Q: Which surface does this 69-residue minibinder cover on its target, a DUF5334 family protein from Campylobacter concisus?

Target: MGKFVLFLMVAISCFAWGGYDLKTGECVEIGKGNLVRCGRDIEIYDCKDGKYKIVNVKSISKVGDSVEIEVYDYEKNKIRILEMESR

Starting binder: SPDRLYNVEDLYKKMALVYSPEEYEIMKKLVEAGKNKDGTISEKEAEEIAEAVAKEDPNMAYKFLFVLQ

Computed backbone of the complex, before any changes:
């Protein structure tokens, strides 16, 4: 499955999924290896902090062309709403 | 439900609404590779596809989960 998917996706140039924290406006990214599903831990990149963090996906809503992801940030011990850009 | 079956033709219609043409062809090939002879795909196979795609493109994987709802 993995090598088959990789071969099929060779023509696609960018696989990172970008967005921002809805409250602070700070850039976030969701990279390869992350299945965004309620209850899953995923790794996000906080662009301003320059570091990766593990968060837990609590809910997902499609809002227009964007995807709003409610996450629990284990490091900050709080809920964050991420608005992930549509393509 | 782990026993849920998806009709692949219905799935293709929903996929056409959320994927670019290039993404659609990739995802259709993955579904075709995993489908049963009766034109269905199991919840387990659908999840395996989503996980494999997420290794390369989290957005494309999310869209697949979205259409499975």

A: It covers a hydrophobic N-terminal helix and neighbouring strands and loops, where nonpolar side chains lie among arginines and lysines. All structures and outcomes here are computed predictions, untested by experiment.

Q: Assess whether p.Ala54Gln/p.Pro58Met damages binding.

A: It does; predicted binding suffers badly. In the starting binder, Ala54 makes a backbone hydrogen bond to target Gly33, and Pro58 rests against target Trp17, Ile30 and Gly31. The variant has no reliable placement. Longer side chains may not fit, but neither substitution can be singled out.

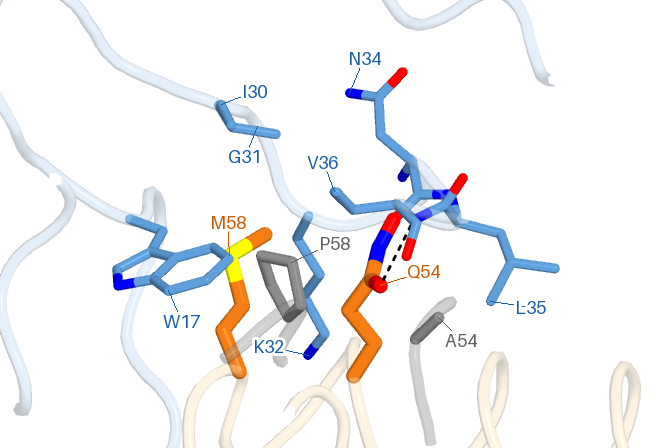
p.Ala54Gln/p.Pro58Met, old side chains gray and new orange, with target Trp17, Ile30 and Leu35 in blue. In every panel, a dashed line is a polar contact in that particular model; the discussion ignores those that don't recur across predictions.

Q: Claim: p.Asp57Gln makes a better binder. Agree or disagree?

A: Disagree; it is predicted to bind far worse. The binder's loop residue Asp57 touches target Met9 and forms a salt bridge with target Arg87. Neutral glutamine cannot pair charges, which may explain why no convincing complex emerges.

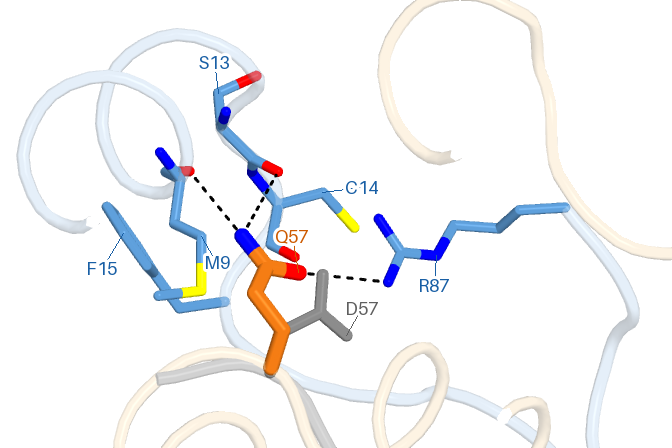
p.Asp57Gln with target Met9, Phe15 and Arg87.

Q: So if I introduce p.Glu47Asp, does binding go down?

A: No, predicted binding goes up, making this the current lead. The shorter acid in helix 3 keeps the salt bridge to target Arg37 but stops packing against it. Binder Ala50 now meets target Leu35, while helix 2 loses some contacts, so the cause is uncertain.

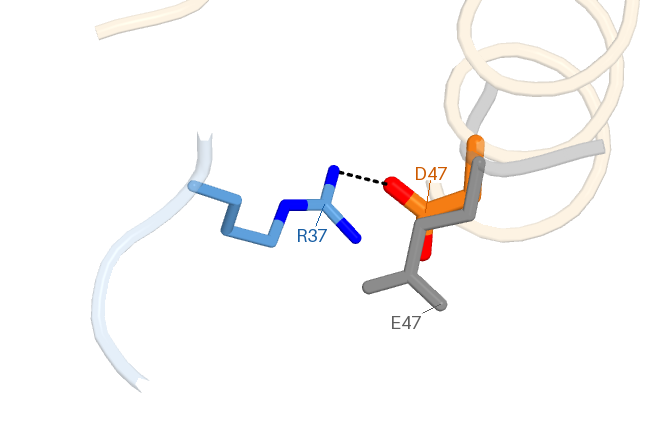
p.Glu47Asp with target Arg37.

Q: What is your best estimate: does adding p.Ala33Met strengthen, weaken or preserve binding?

A: Preserves it, by this prediction, and the current lead stays. Neither side chain at this helix 2 position touches the target consistently.

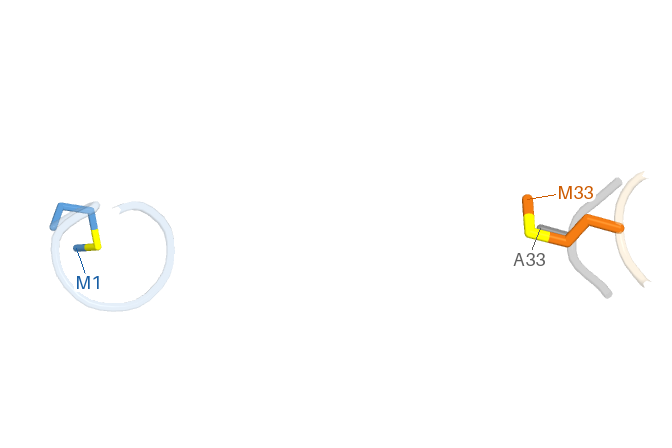
p.Ala33Met with target Met1.

Q: Hypothetically, would p.Glu51Lys/p.Tyr62Phe make binding worse or better?

A: Far worse, as modelled, with no dependable binding arrangement. Binder Glu51 pairs with target Arg40, which lysine would probably repel. Binder Tyr62 lies against target Trp17, Ile60 and Val67, and phenylalanine removes its hydroxyl. This trial cannot separate the effects.

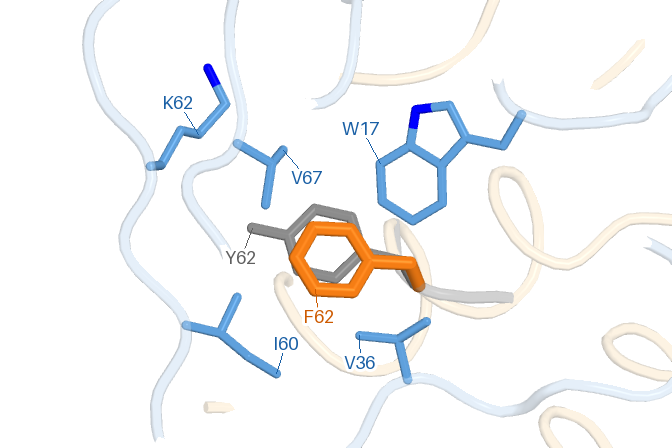
p.Tyr62Phe overlaid on the earlier pose, with target Trp17, Ile60 and Val67.

Q: Assess whether p.Glu51Gln/p.Ala52Trp damages binding.

A: It does; computed binding suffers. Binder Gln51 loses the salt bridge to target Arg40 and only grazes target Leu35, where glutamate packs. Binder position 52 has no stable contact before or after. The missing charge is a plausible cause, though tryptophan may contribute.

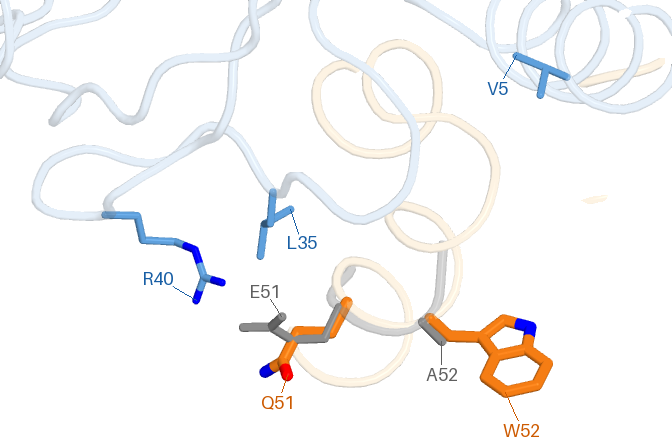
p.Glu51Gln/p.Ala52Trp with target Val5, Leu35 and Arg40.

Q: Claim: p.Leu65Met beats the current lead. Agree or disagree?

A: Disagree; it is expected to bind worse. Leucine in helix 4 touches target Leu35 and Arg37, whereas methionine keeps only Arg37. Helix 2 regains some contacts, but a branched side chain seems to fill this spot better.

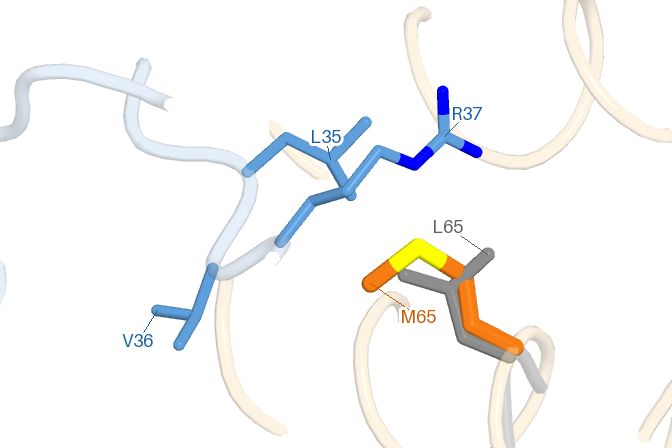
p.Leu65Met with target Leu35, Val36 and Arg37.

Q: If I introduce p.Ala54Pro, does binding go down?

A: Yes, predicted binding drops sharply, and the binder's placement becomes uncertain. Alanine sits against target Leu35 and bonds to the backbone of target Gly33. Proline lacks an amide hydrogen and probably distorts this stretch of helix 3.

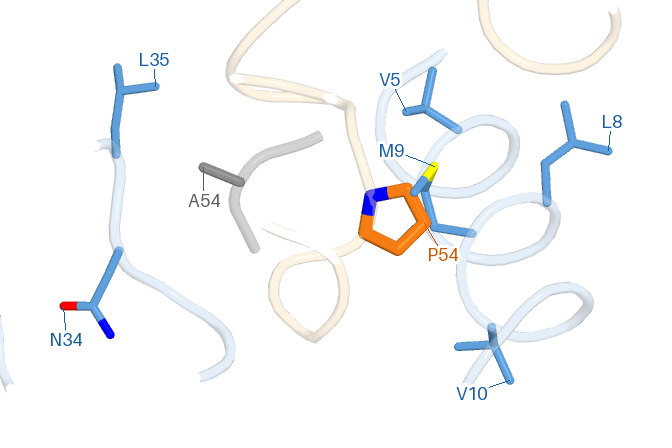
p.Ala54Pro overlaid on the earlier pose, with target Asn34 and Leu35.

Q: Would you estimate that p.Ala54Leu/p.Glu56Ile strengthens, weakens or preserves binding?

A: Weakens it greatly, by this prediction, leaving no credible complex. Leucine may crowd the close approach to target Gly33, while isoleucine cannot keep binder Glu56's salt bridge to target Lys32. Either could be responsible.

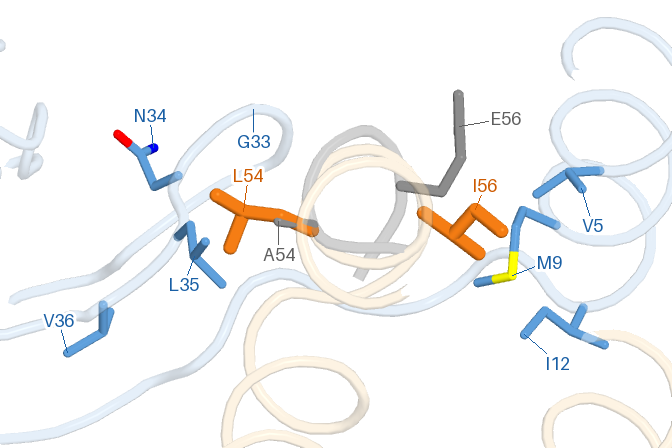
p.Ala54Leu/p.Glu56Ile overlaid on the earlier pose, with target Met9, Gly33 and Leu35.

Q: Would p.Glu51His make binding worse or better?

A: Far worse in the prediction, with no settled docking. This isolates binder position 51. Mostly neutral histidine is a poor partner for target Arg40, which supports a need for the acid.

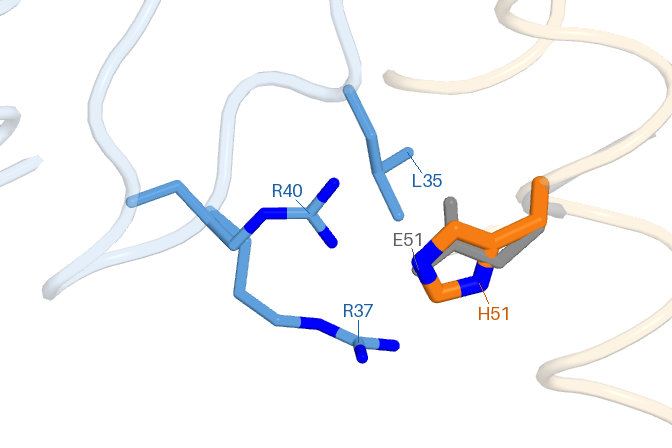
p.Glu51His overlaid on the earlier pose, with target Leu35, Arg37 and Arg40.

Q: Assess whether p.Asp57Tyr damages binding.

A: It does; modelled binding suffers. Tyrosine reaches target Phe15 but gives up the salt bridge to target Arg87, and binder Glu23 and Asn59 lose that arginine too. The aromatic contact apparently cannot replace this polar network.

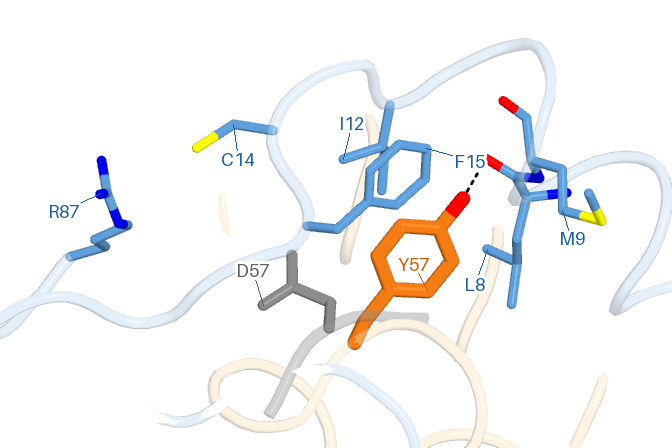
p.Asp57Tyr with target Met9, Phe15 and Arg87.

Q: Claim: p.Lys55Ser binds better than the current lead. Agree or disagree?

A: Disagree; predicted binding is about equal, so it is not kept. Binder Lys55's backbone hydrogen bond to target Gly33 gives way to glancing contact with target Lys32 and Gly33, suggesting that this bond is dispensable.

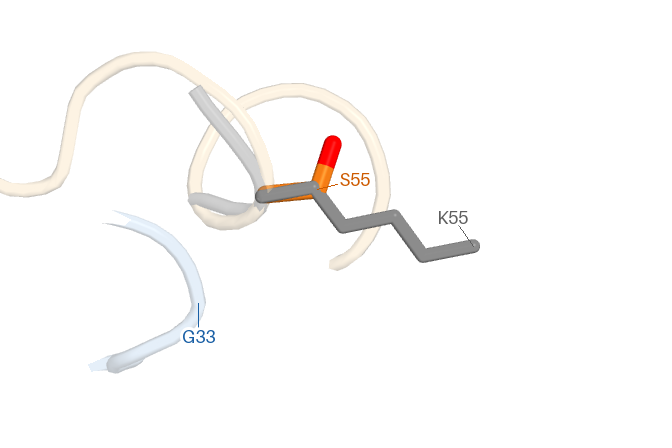
p.Lys55Ser with target Gly33.

Q: So with p.Val53Tyr, does binding go down?

A: Yes, computed binding drops steeply, and no trustworthy complex appears. Binder Val53 has no consistent target contact in the current lead, so contacts do not explain this. A large ring might disturb how helix 3 packs.

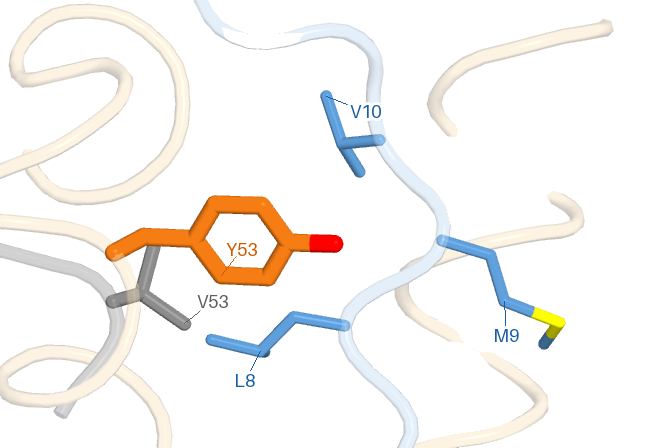
p.Val53Tyr with target Leu8, Met9 and Val10.

Q: Your best estimate for p.Asp57Arg: does it strengthen, weaken or preserve binding?

A: Weakens it severely, as predicted, with no clear bound position. The acid that pairs with target Arg87 becomes a positive side chain, probably turning attraction into repulsion.

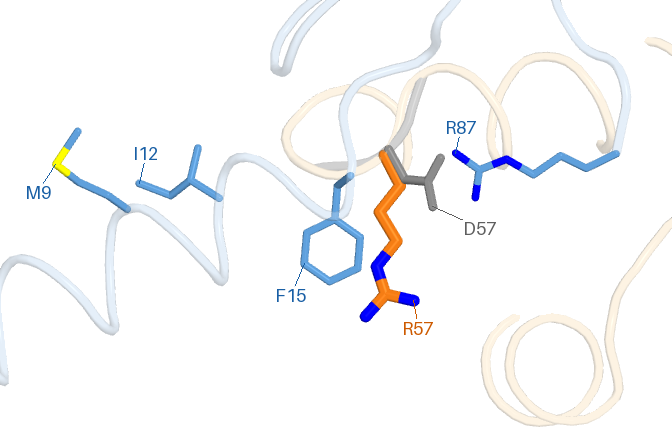
p.Asp57Arg with target Met9, Phe15 and Arg87.

Q: Hypothetically, would p.Ile41Leu/p.Lys55Glu make binding worse or better?

A: Better, as modelled, and both join the current lead. Binder position 41, in a strand, has no lasting target contact either way. Binder Glu55 loses the backbone bond and only brushes target Lys32 and Gly33, while binder Ile26 and Lys29 regain packing on the target helix. Negative charge may suit this basic surface, but neither substitution is tested alone.

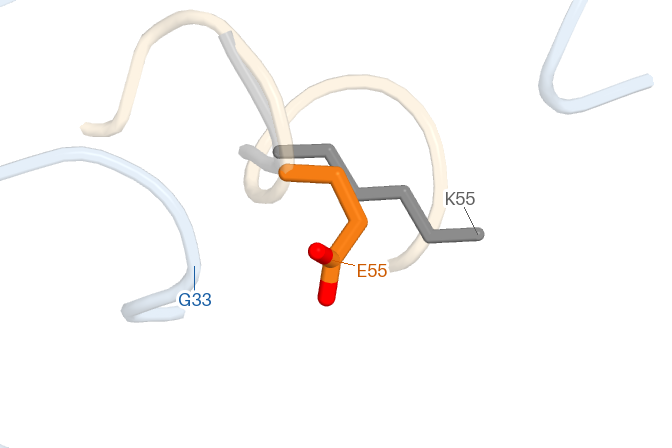
p.Lys55Glu with target Gly33.

Q: Assess whether p.Lys63Leu damages binding.

A: It doesn't; predicted binding improves, and the substitution is carried forward. The lysine in helix 4 sits near the similarly charged target Arg87. Leucine merely skims target Lys62, so relief of repulsion is the likelier benefit. Binder Ala33 also gains contact with target Phe4.

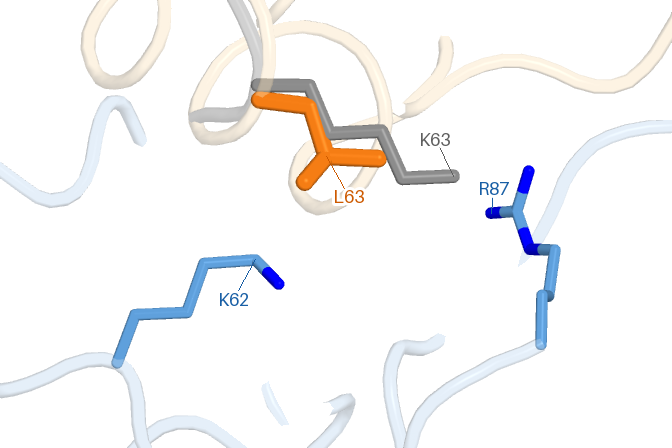
p.Lys63Leu with target Lys62 and Arg87.

Q: Claim: p.Ala33Met improves on the current lead in this new background. Agree or disagree?

A: Disagree; expected binding is about equal, so alanine stays. Both side chains touch target Phe4, while binder Met60 loses contact with target Ile12. The extra bulk brings no evident benefit.

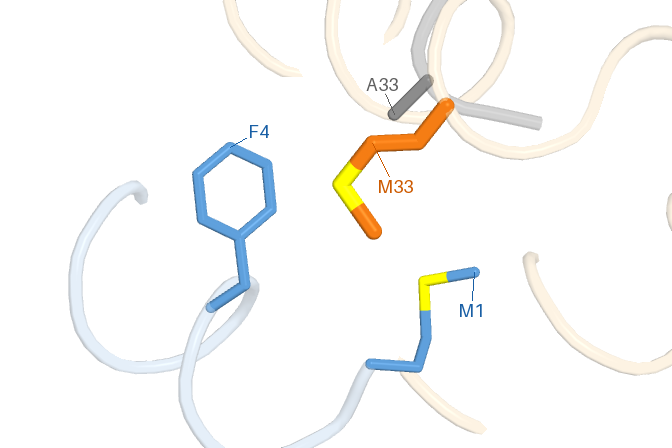
p.Ala33Met with target Met1 and Phe4.

Q: Which design is best overall?

A: The one carrying p.Ile41Leu/p.Glu47Asp/p.Lys55Glu/p.Lys63Leu. It is predicted to bind far better than the start, with a confidently modelled interface.

Final binder: SPDRLYNVEDLYKKMALVYSPEEYEIMKKLVEAGKNKDGTLSEKEADEIAEAVAEEDPNMAYLFLFVLQ

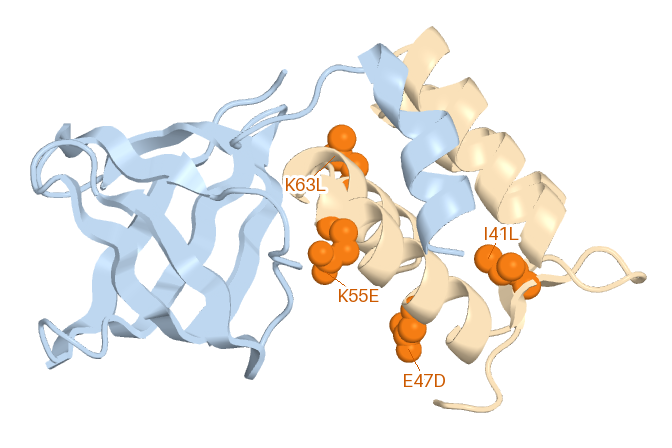
The final complex, with the target pale blue, the binder pale orange and side chains that differ from the start as orange spheres.

Q: What does this target want from a binder?

A: The predictions favor acids facing its basic residues: binder Asp47 at target Arg37, Glu51 at target Arg40, Glu56 at target Lys32, and Glu23 and Asp57 at target Arg87. The evidence is strongest for binder positions 51 and 57, where every variant tried fares worse.

They also favor close nonpolar packing. Binder Ile26, Leu30 and Met60 cover the target helix, and binder Pro58 and Tyr62 meet target Trp17, though none is tested alone. Binder position 65 prefers leucine to methionine, and position 63 prefers leucine to lysine. A small alanine at binder position 54 appears to let the two backbones meet.

The things to avoid, by these predictions, are positive charge near the target's arginines, a bulky ring at binder position 53, and proline, or possibly any larger side chain, at 54.